User: How does a binder grip a site where greasy patches lie among charged side chains and polar loops? The target is a glutathione S-transferase N-terminal domain-containing protein.

Target sequence: MALKLYQFENCPYCTKVRGVLGEKGLEYEKIEVPLDREERTELIEISGQIMVPVLVDGETVIADSAKIIDYLSEKY

Starting minibinder: NNHASAAVAAKGMDPIMRRDIENFVREMLPTLLRKGESDSDRLVRKIMYQVSDYLPKEQRFARAVAREEVAKAKAANQ

Computed backbone of the complex, before any changes:
């Protein structure tokens, strides 16, 4: 099952989540979003909101970097 | 100082947070300029919209960086 992370490189909260994924040795796909929040149509369709990071684990969609980190710690 | 420099606003900030915000502003500004926005205050406001959910200290730093980068872009065109 492949993890997907909606993010962009110079997002500090995305950097925190990428760091946790790396520390846990978890493979994931980086999904690049537009820098401009108003252009993030795919992210809105998936999560109902415009902020990154957003983690997708199968049918589970988690927004908010702190919640993502808690989820990763509990499941992985 | 109502318009403290980016260096002053960065005091005590996590280096990774500082780097990412600086780089984001430097990537976002050219995009806004290509879309035709030329007013310095509107450029800064549009950048600040993108980080409106960050903590107050992070927003103050982002605003300082945005003001400096807009000023640099204006000077480079003269």
């Amino acid at each position: 099952m492949a993890l997907k992370l909606y993010q962009f490189e110079n997002c500090p909260y995305c950097t925190k989540v990428r760091g946790v994924l790396g520390e846990k040795g978890l493979e994931y796909e980086k999904i690049e979003v537009p820098l401009d929040r108003e252009e993030r149509t795919e992210l809105i369709e998936i999560s109902g909101q415009i902020m990154v990071p957003v983690l997708v684990d199968g049918e589970t969609v988690i927004a908010d970097s702190a919640k993502i980190i808690d989820y990763l710690s509990e499941k992985y | 100082n109502n318009h403290a420099s980016a260096a002053v606003a960065a005091k005590g900030m996590d280096p990774i947070m500082r780097r990412d915000i600086e780089n984001f502003v430097r990537e976002m500004l050219p995009t806004l300029l290509r879309k035709g926005e030329s007013d310095s205050d509107r450029l800064v406001r549009k950048i600040m919209y993108q980080v409106s959910d960050y903590l107050p200290k992070e927003q103050r730093f982002a605003r300082a960086v945005a003001r400096e980068e807009v000023a640099k872009a204006k000077a480079a065109n003269q």

Expert: It has to cover the nonpolar surface while finding partners for polar groups that lose their water. Here, binder helix 2 lies along target F8 to T15 and reaches L35, D36 and E39. Helix 3 meets target D36 to E38, while the following loop and helix 4 both reach target Y13. All structures and binding outcomes here are predictions, with no measurements behind them.

User: With that as the baseline, what do L55->V and E58->L do?

Expert: Computed binding goes down sharply. Binder E58, in helix 4, hydrogen-bonds to target Y13, which loop residue L55 only brushes. Leucine cannot make that bond, and the new design has no reliable placement. The missing bond is a plausible cause, though the smaller valine may contribute.

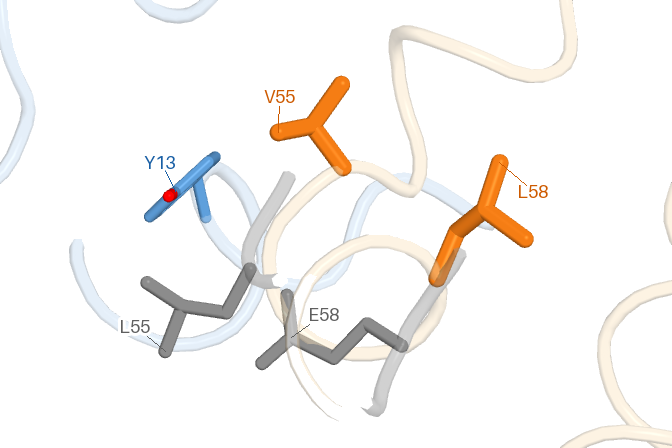
Binder E58->L and L55->V near target Y13, with old side chains gray, new ones orange and target residues blue. Here and below, any dashes link polar atoms that lie close in one sampled model; the discussion ignores those that don't recur across predictions.

User: What about D20->N with R60->E?

Expert: This design is predicted to bind much more tightly and becomes the baseline. In helix 2, binder N20 keeps aspartate's hydrogen bond to target T15 and its contacts with N10 and P12, though not C11. Binder position 60, in helix 4, has no lasting target contact either way. A neutral amide may be cheaper to bury than a carboxylate, but neither change is tested alone.

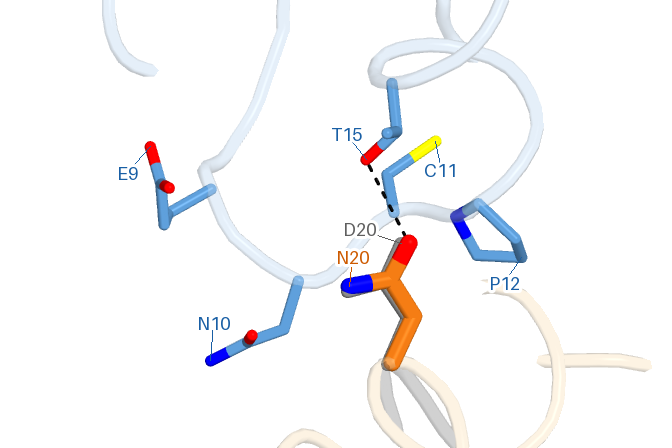
Binder D20->N beside target N10, C11, P12 and T15.

User: How does V51->Q fare?

Expert: It is expected to be a far weaker binder. Binder V51, in helix 3, only grazes target R37, yet the glutamine design finds no convincing fit. So slight a contact explains little; perhaps valine supports the binder's own fold.

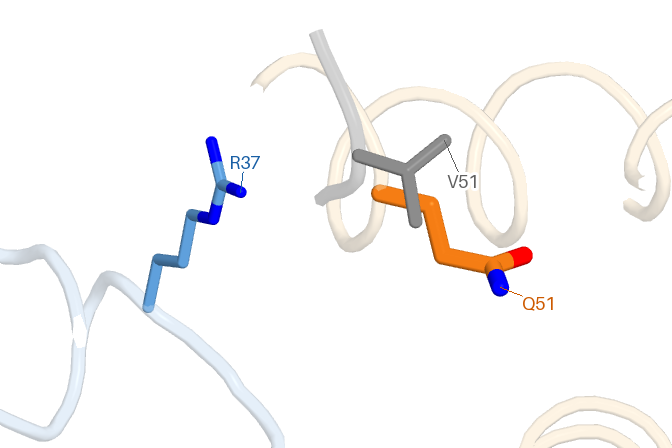
Binder V51->Q near target R37.

User: And M28->I together with K35->E?

Expert: The pair is predicted to be very harmful. In helix 2, binder M28 rests against target L35 and D36, while binder K35 forms salt bridges with target D36 and E39. The altered complex is too uncertain to read. Glutamate probably repels those acids, and branched isoleucine may lack methionine's reach.

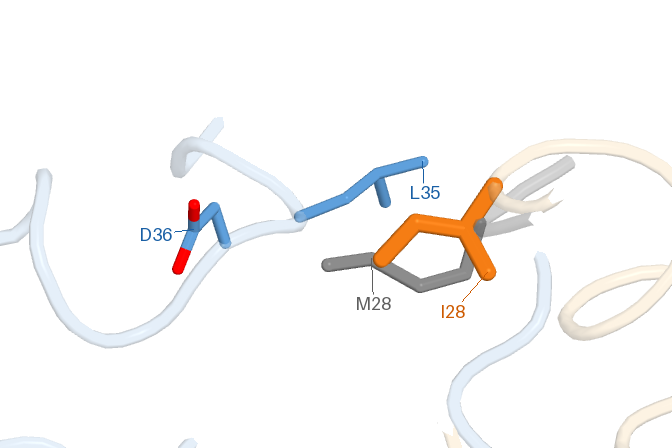
Binder M28->I beside target L35 and D36.

User: What happens with N20->Q and Y49->Q?

Expert: Computed binding falls steeply. Binder N20 fits against target N10 and P12 and bonds to T15. Binder Y49, in helix 3, touches target E38 and uses its backbone to hydrogen-bond to R37. No dependable arrangement emerges with the glutamines. The longer amide may overshoot its partner, or the lost ring may matter.

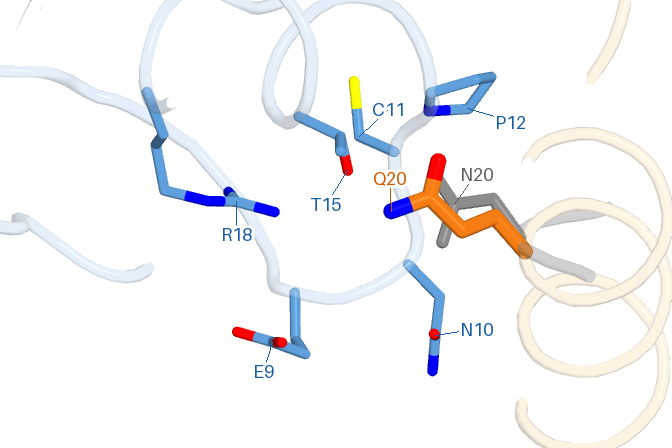
Binder N20->Q, laid onto the earlier design's pose, near target N10, P12 and T15.

User: What does S52->N do?

Expert: The design is predicted to bind much more weakly. In the binder's loop, serine lightly touches target R37, whereas asparagine hydrogen-bonds to it, and binder M17 gains contact with target Y13. These apparent gains do not explain the result: an added hydrogen bond need not improve a design.

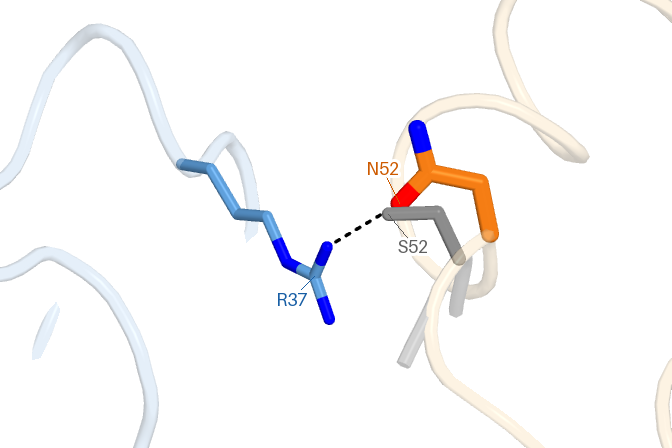
Binder S52->N beside target R37.

User: How about Q50->D?

Expert: It is predicted to be strongly harmful. Binder Q50, in helix 3, nestles against target D36 and R37, hydrogen-bonding to D36 and to the R37 backbone, while its own backbone also bonds to R37. With aspartate, the binder cannot be placed reliably. The shorter side chain likely fails to span this network and brings negative charge near target D36.

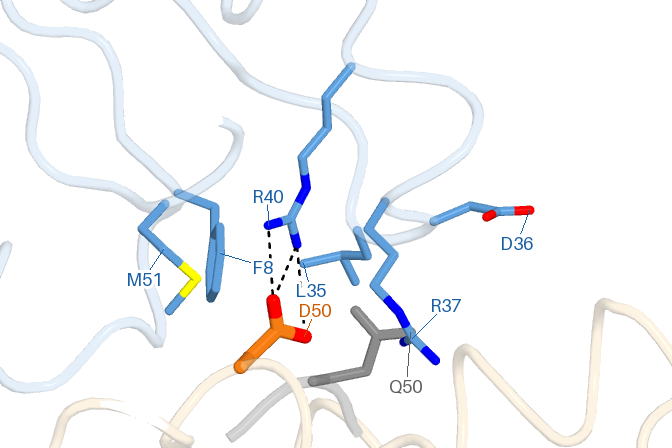
Binder Q50->D among target L35, D36, R37 and R40.

User: What comes of E27->L plus Q50->M?

Expert: A much weaker binder is expected. Binder E27, in helix 2, hydrogen-bonds to target N10, and binder Q50 to target D36 and R37. The new contacts are uncertain, but neither nonpolar side chain can reproduce those bonds. Either loss could be responsible.

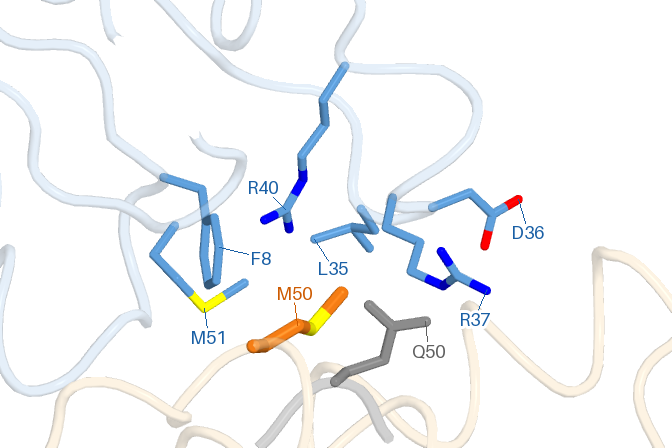
Binder Q50->M among target L35, D36, R37 and M51.

User: And S52->E with D53->M?

Expert: Computed binding goes far down. In the binder's loop, D53 forms a salt bridge with target R37 and leans on target M51, while S52 skims R37. The new design settles into no clear position. Methionine cannot keep the salt bridge, and an acid next door apparently does not compensate.

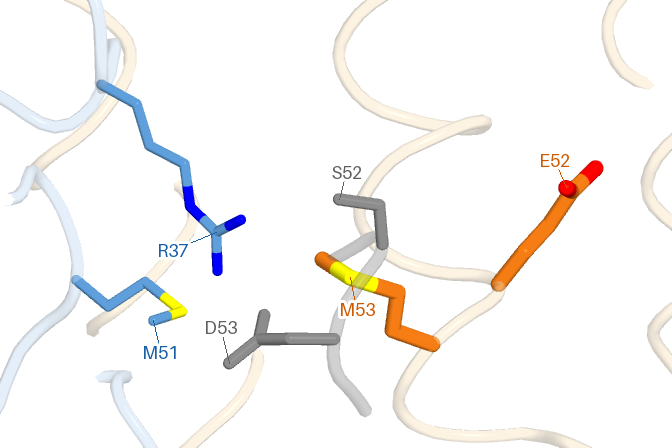
Binder D53->M and S52->E, laid onto the earlier design's pose, near target R37 and M51.

User: What is the effect of Q50->W?

Expert: Much weaker binding is predicted. Glutamine's network with target D36 and R37 gives way to an unresolved interface. Tryptophan is probably too bulky, and it lacks the amide's ability to both donate and accept hydrogen bonds, as do the aspartate and methionine tried here.

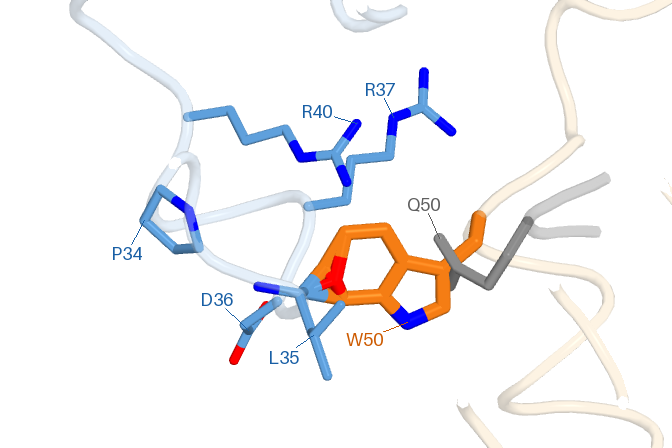
Binder Q50->W near target L35, D36 and R37.

User: What about T31->V?

Expert: This change is predicted to be helpful and joins N20 and E60 in the baseline. Binder T31, in helix 2, has no persistent target contact, while valine just reaches target L35. Swapping a hydroxyl for a methyl may suit that greasy neighbor, although the contact is too light for a firm explanation.

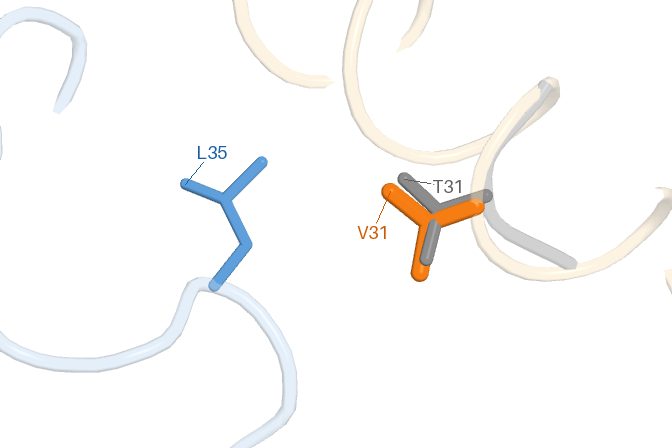
Binder T31->V near target L35.

User: How do M28->A and L55->V fare?

Expert: Computed binding drops a long way. Binder M28 covers target L35 and D36, but alanine only grazes L35. Binder V55 brushes target Y13 much as leucine does. Elsewhere, binder Y49 loses its backbone bond to target R37 and binder Q50 its packing there, although binder M17 gains contact with target Y13. Lost methionine packing is a likely cause, but L55->V is never tested alone.

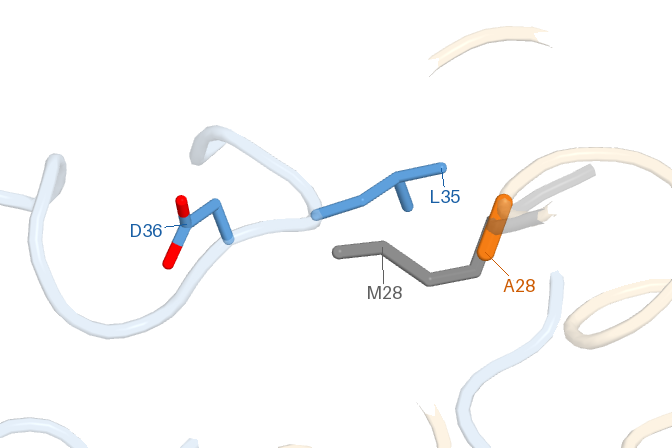
Binder M28->A beside target L35 and D36.

User: What follows from F24->E and S52->Q?

Expert: The design is expected to be a far weaker binder. Binder F24, in helix 2, lies against target F8 and L35; glutamate keeps only F8. Binder S52 hydrogen-bonds to target R37 in this baseline, while glutamine merely skims it. Also gone are the bonds from binder N23 to target N10 and binder Y49 to target R37, and binder M28's contact with target D36. A charge on the nonpolar patch is plausibly part of the cost.

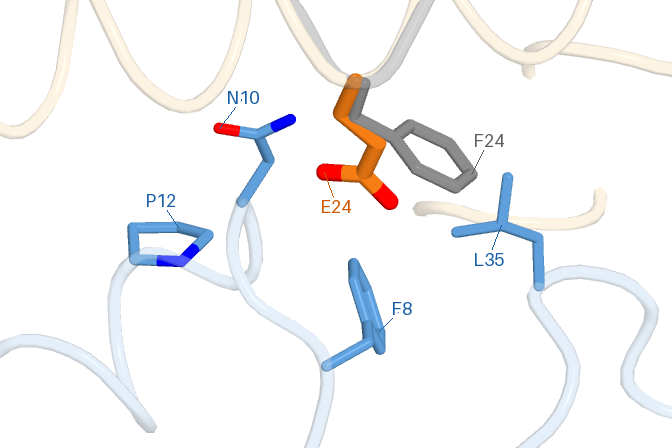
Binder F24->E among target F8, N10, P12 and L35.

User: And N20->W?

Expert: It is predicted to be very harmful. In this baseline, binder N20 tucks against target N10, C11 and P12 and bonds to T15. Tryptophan yields no trustworthy complex, suggesting that this niche cannot hold a large ring.

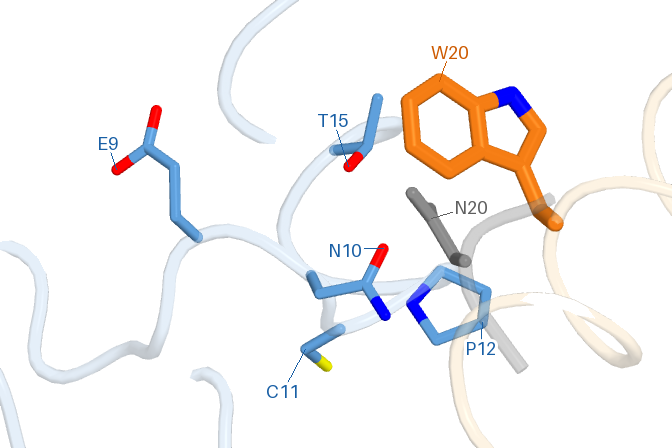
Binder N20->W beside target N10, C11, P12 and T15.

User: What do E27->H and Y49->K do?

Expert: Together they send computed binding sharply down. Binder E27 bonds to target N10 and the binder Y49 backbone to target R37; the new design's placement is unclear. Histidine may miss N10, and lysine may be unwelcome near arginine, but their effects cannot be separated.

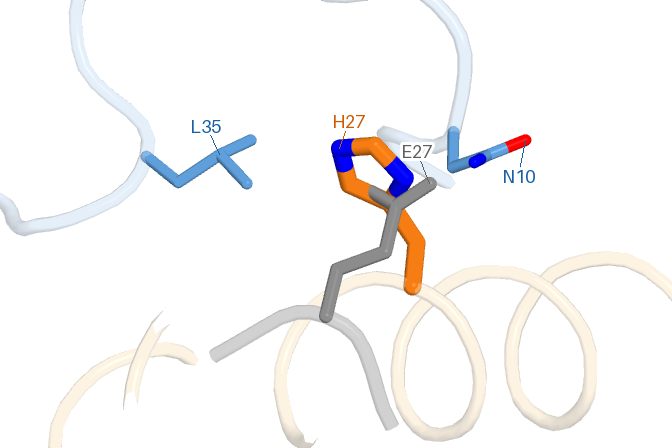
Binder E27->H near target N10 and L35.

User: How about N20->L with F24->Y?

Expert: This design is predicted to bind far more weakly. Its contacts cannot be assigned, but leucine cannot keep binder N20's hydrogen bond to target T15, and tyrosine adds a hydroxyl where binder F24 meets target F8 and L35. Either mismatch in polarity could matter.

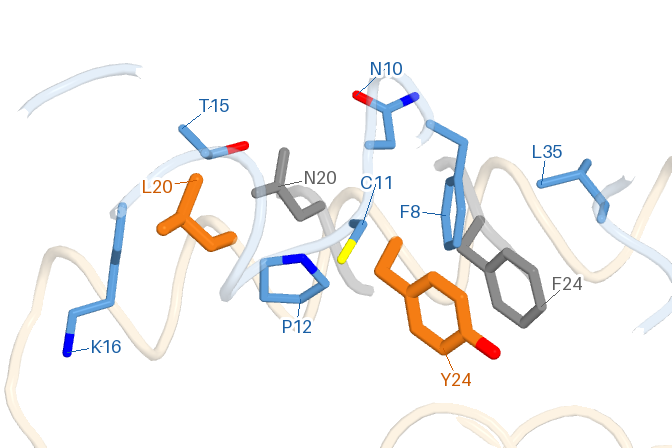
Binder N20->L and F24->Y near target F8, N10, P12, T15 and L35.

User: What happens with V51->F and E58->V?

Expert: Computed binding goes down markedly. Binder V51's faint touch on target R37 and binder E58's hydrogen bond to target Y13 both vanish, and neither replacement holds a target contact. Binder N23 and Y49 also lose their bonds to target N10 and R37, and binder Q50 its packing against target D36. The spread of losses suggests a shifted interface.

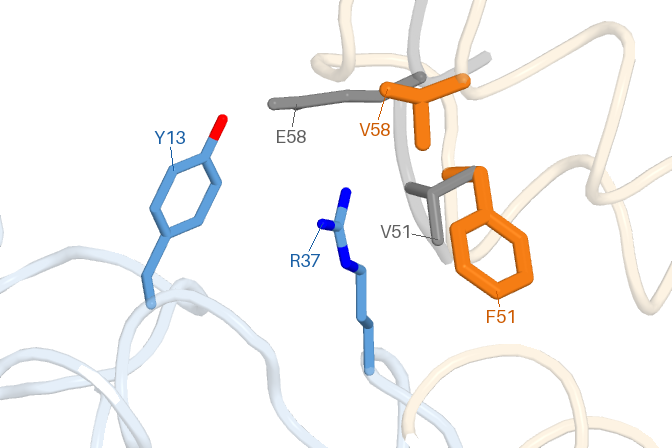
Binder E58->V and V51->F near target Y13 and R37.

User: And E27->D?

Expert: It is predicted to be harmless, with binding about the same, so the baseline keeps E27. Aspartate retains the hydrogen bond to target N10, suggesting that either length of acid serves here.

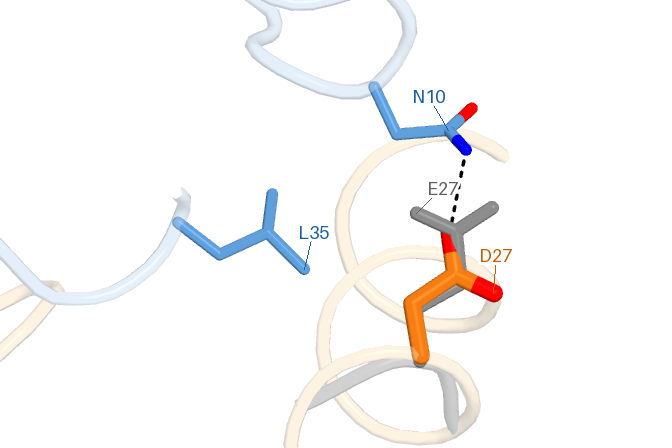
Binder E27->D near target N10 and L35.

User: Which design comes out best overall?

Expert: The one carrying D20->N, R60->E and T31->V. It is expected to be a much stronger binder than the start, and its interface is modelled with confidence.

Final sequence: NNHASAAVAAKGMDPIMRRNIENFVREMLPVLLRKGESDSDRLVRKIMYQVSDYLPKEQEFARAVAREEVAKAKAANQ

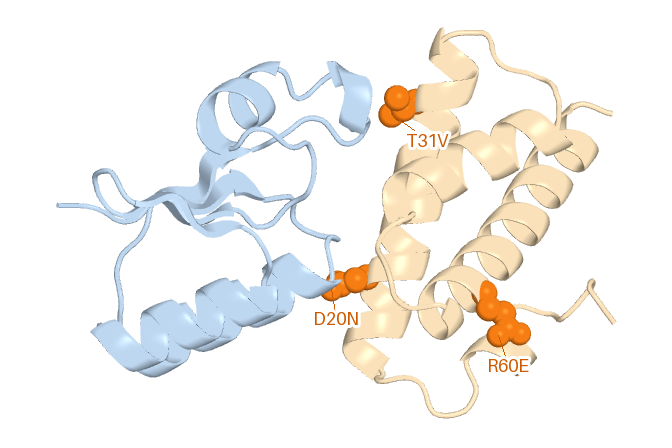
The whole final complex, with the target pale blue, the binder pale orange and side chains that differ from the start as orange spheres.

User: So what does this target want from a binder?

Expert: The predictions favor well-fitted amides around a nonpolar patch. At binder position 20 they prefer a compact asparagine against target N10 to P12 and T15, though its gain comes paired with R60->E. At binder position 50 they favor glutamine, bonded to target D36 and R37. Hydrophobic binder F24 and M28 cover target F8 and L35, with V31 at the edge, while binder M17 and Y54 lie on target P12.

Around these, the favored design pairs binder K35 with target D36 and E39, binder D53 with target R37, and binder E58 with target Y13. Binder N23 and an acid at 27 bond to target N10, and binder S52 and the Y49 backbone to target R37. Support for most of these comes from paired changes or modelled contacts alone.

The predictions argue against bulk at binder position 20, replacing Q50, or enlarging V51 or S52. Less directly, they also disfavor charge on the nonpolar patch, an acid facing target D36 and E39, and nonpolar replacements for polar partners.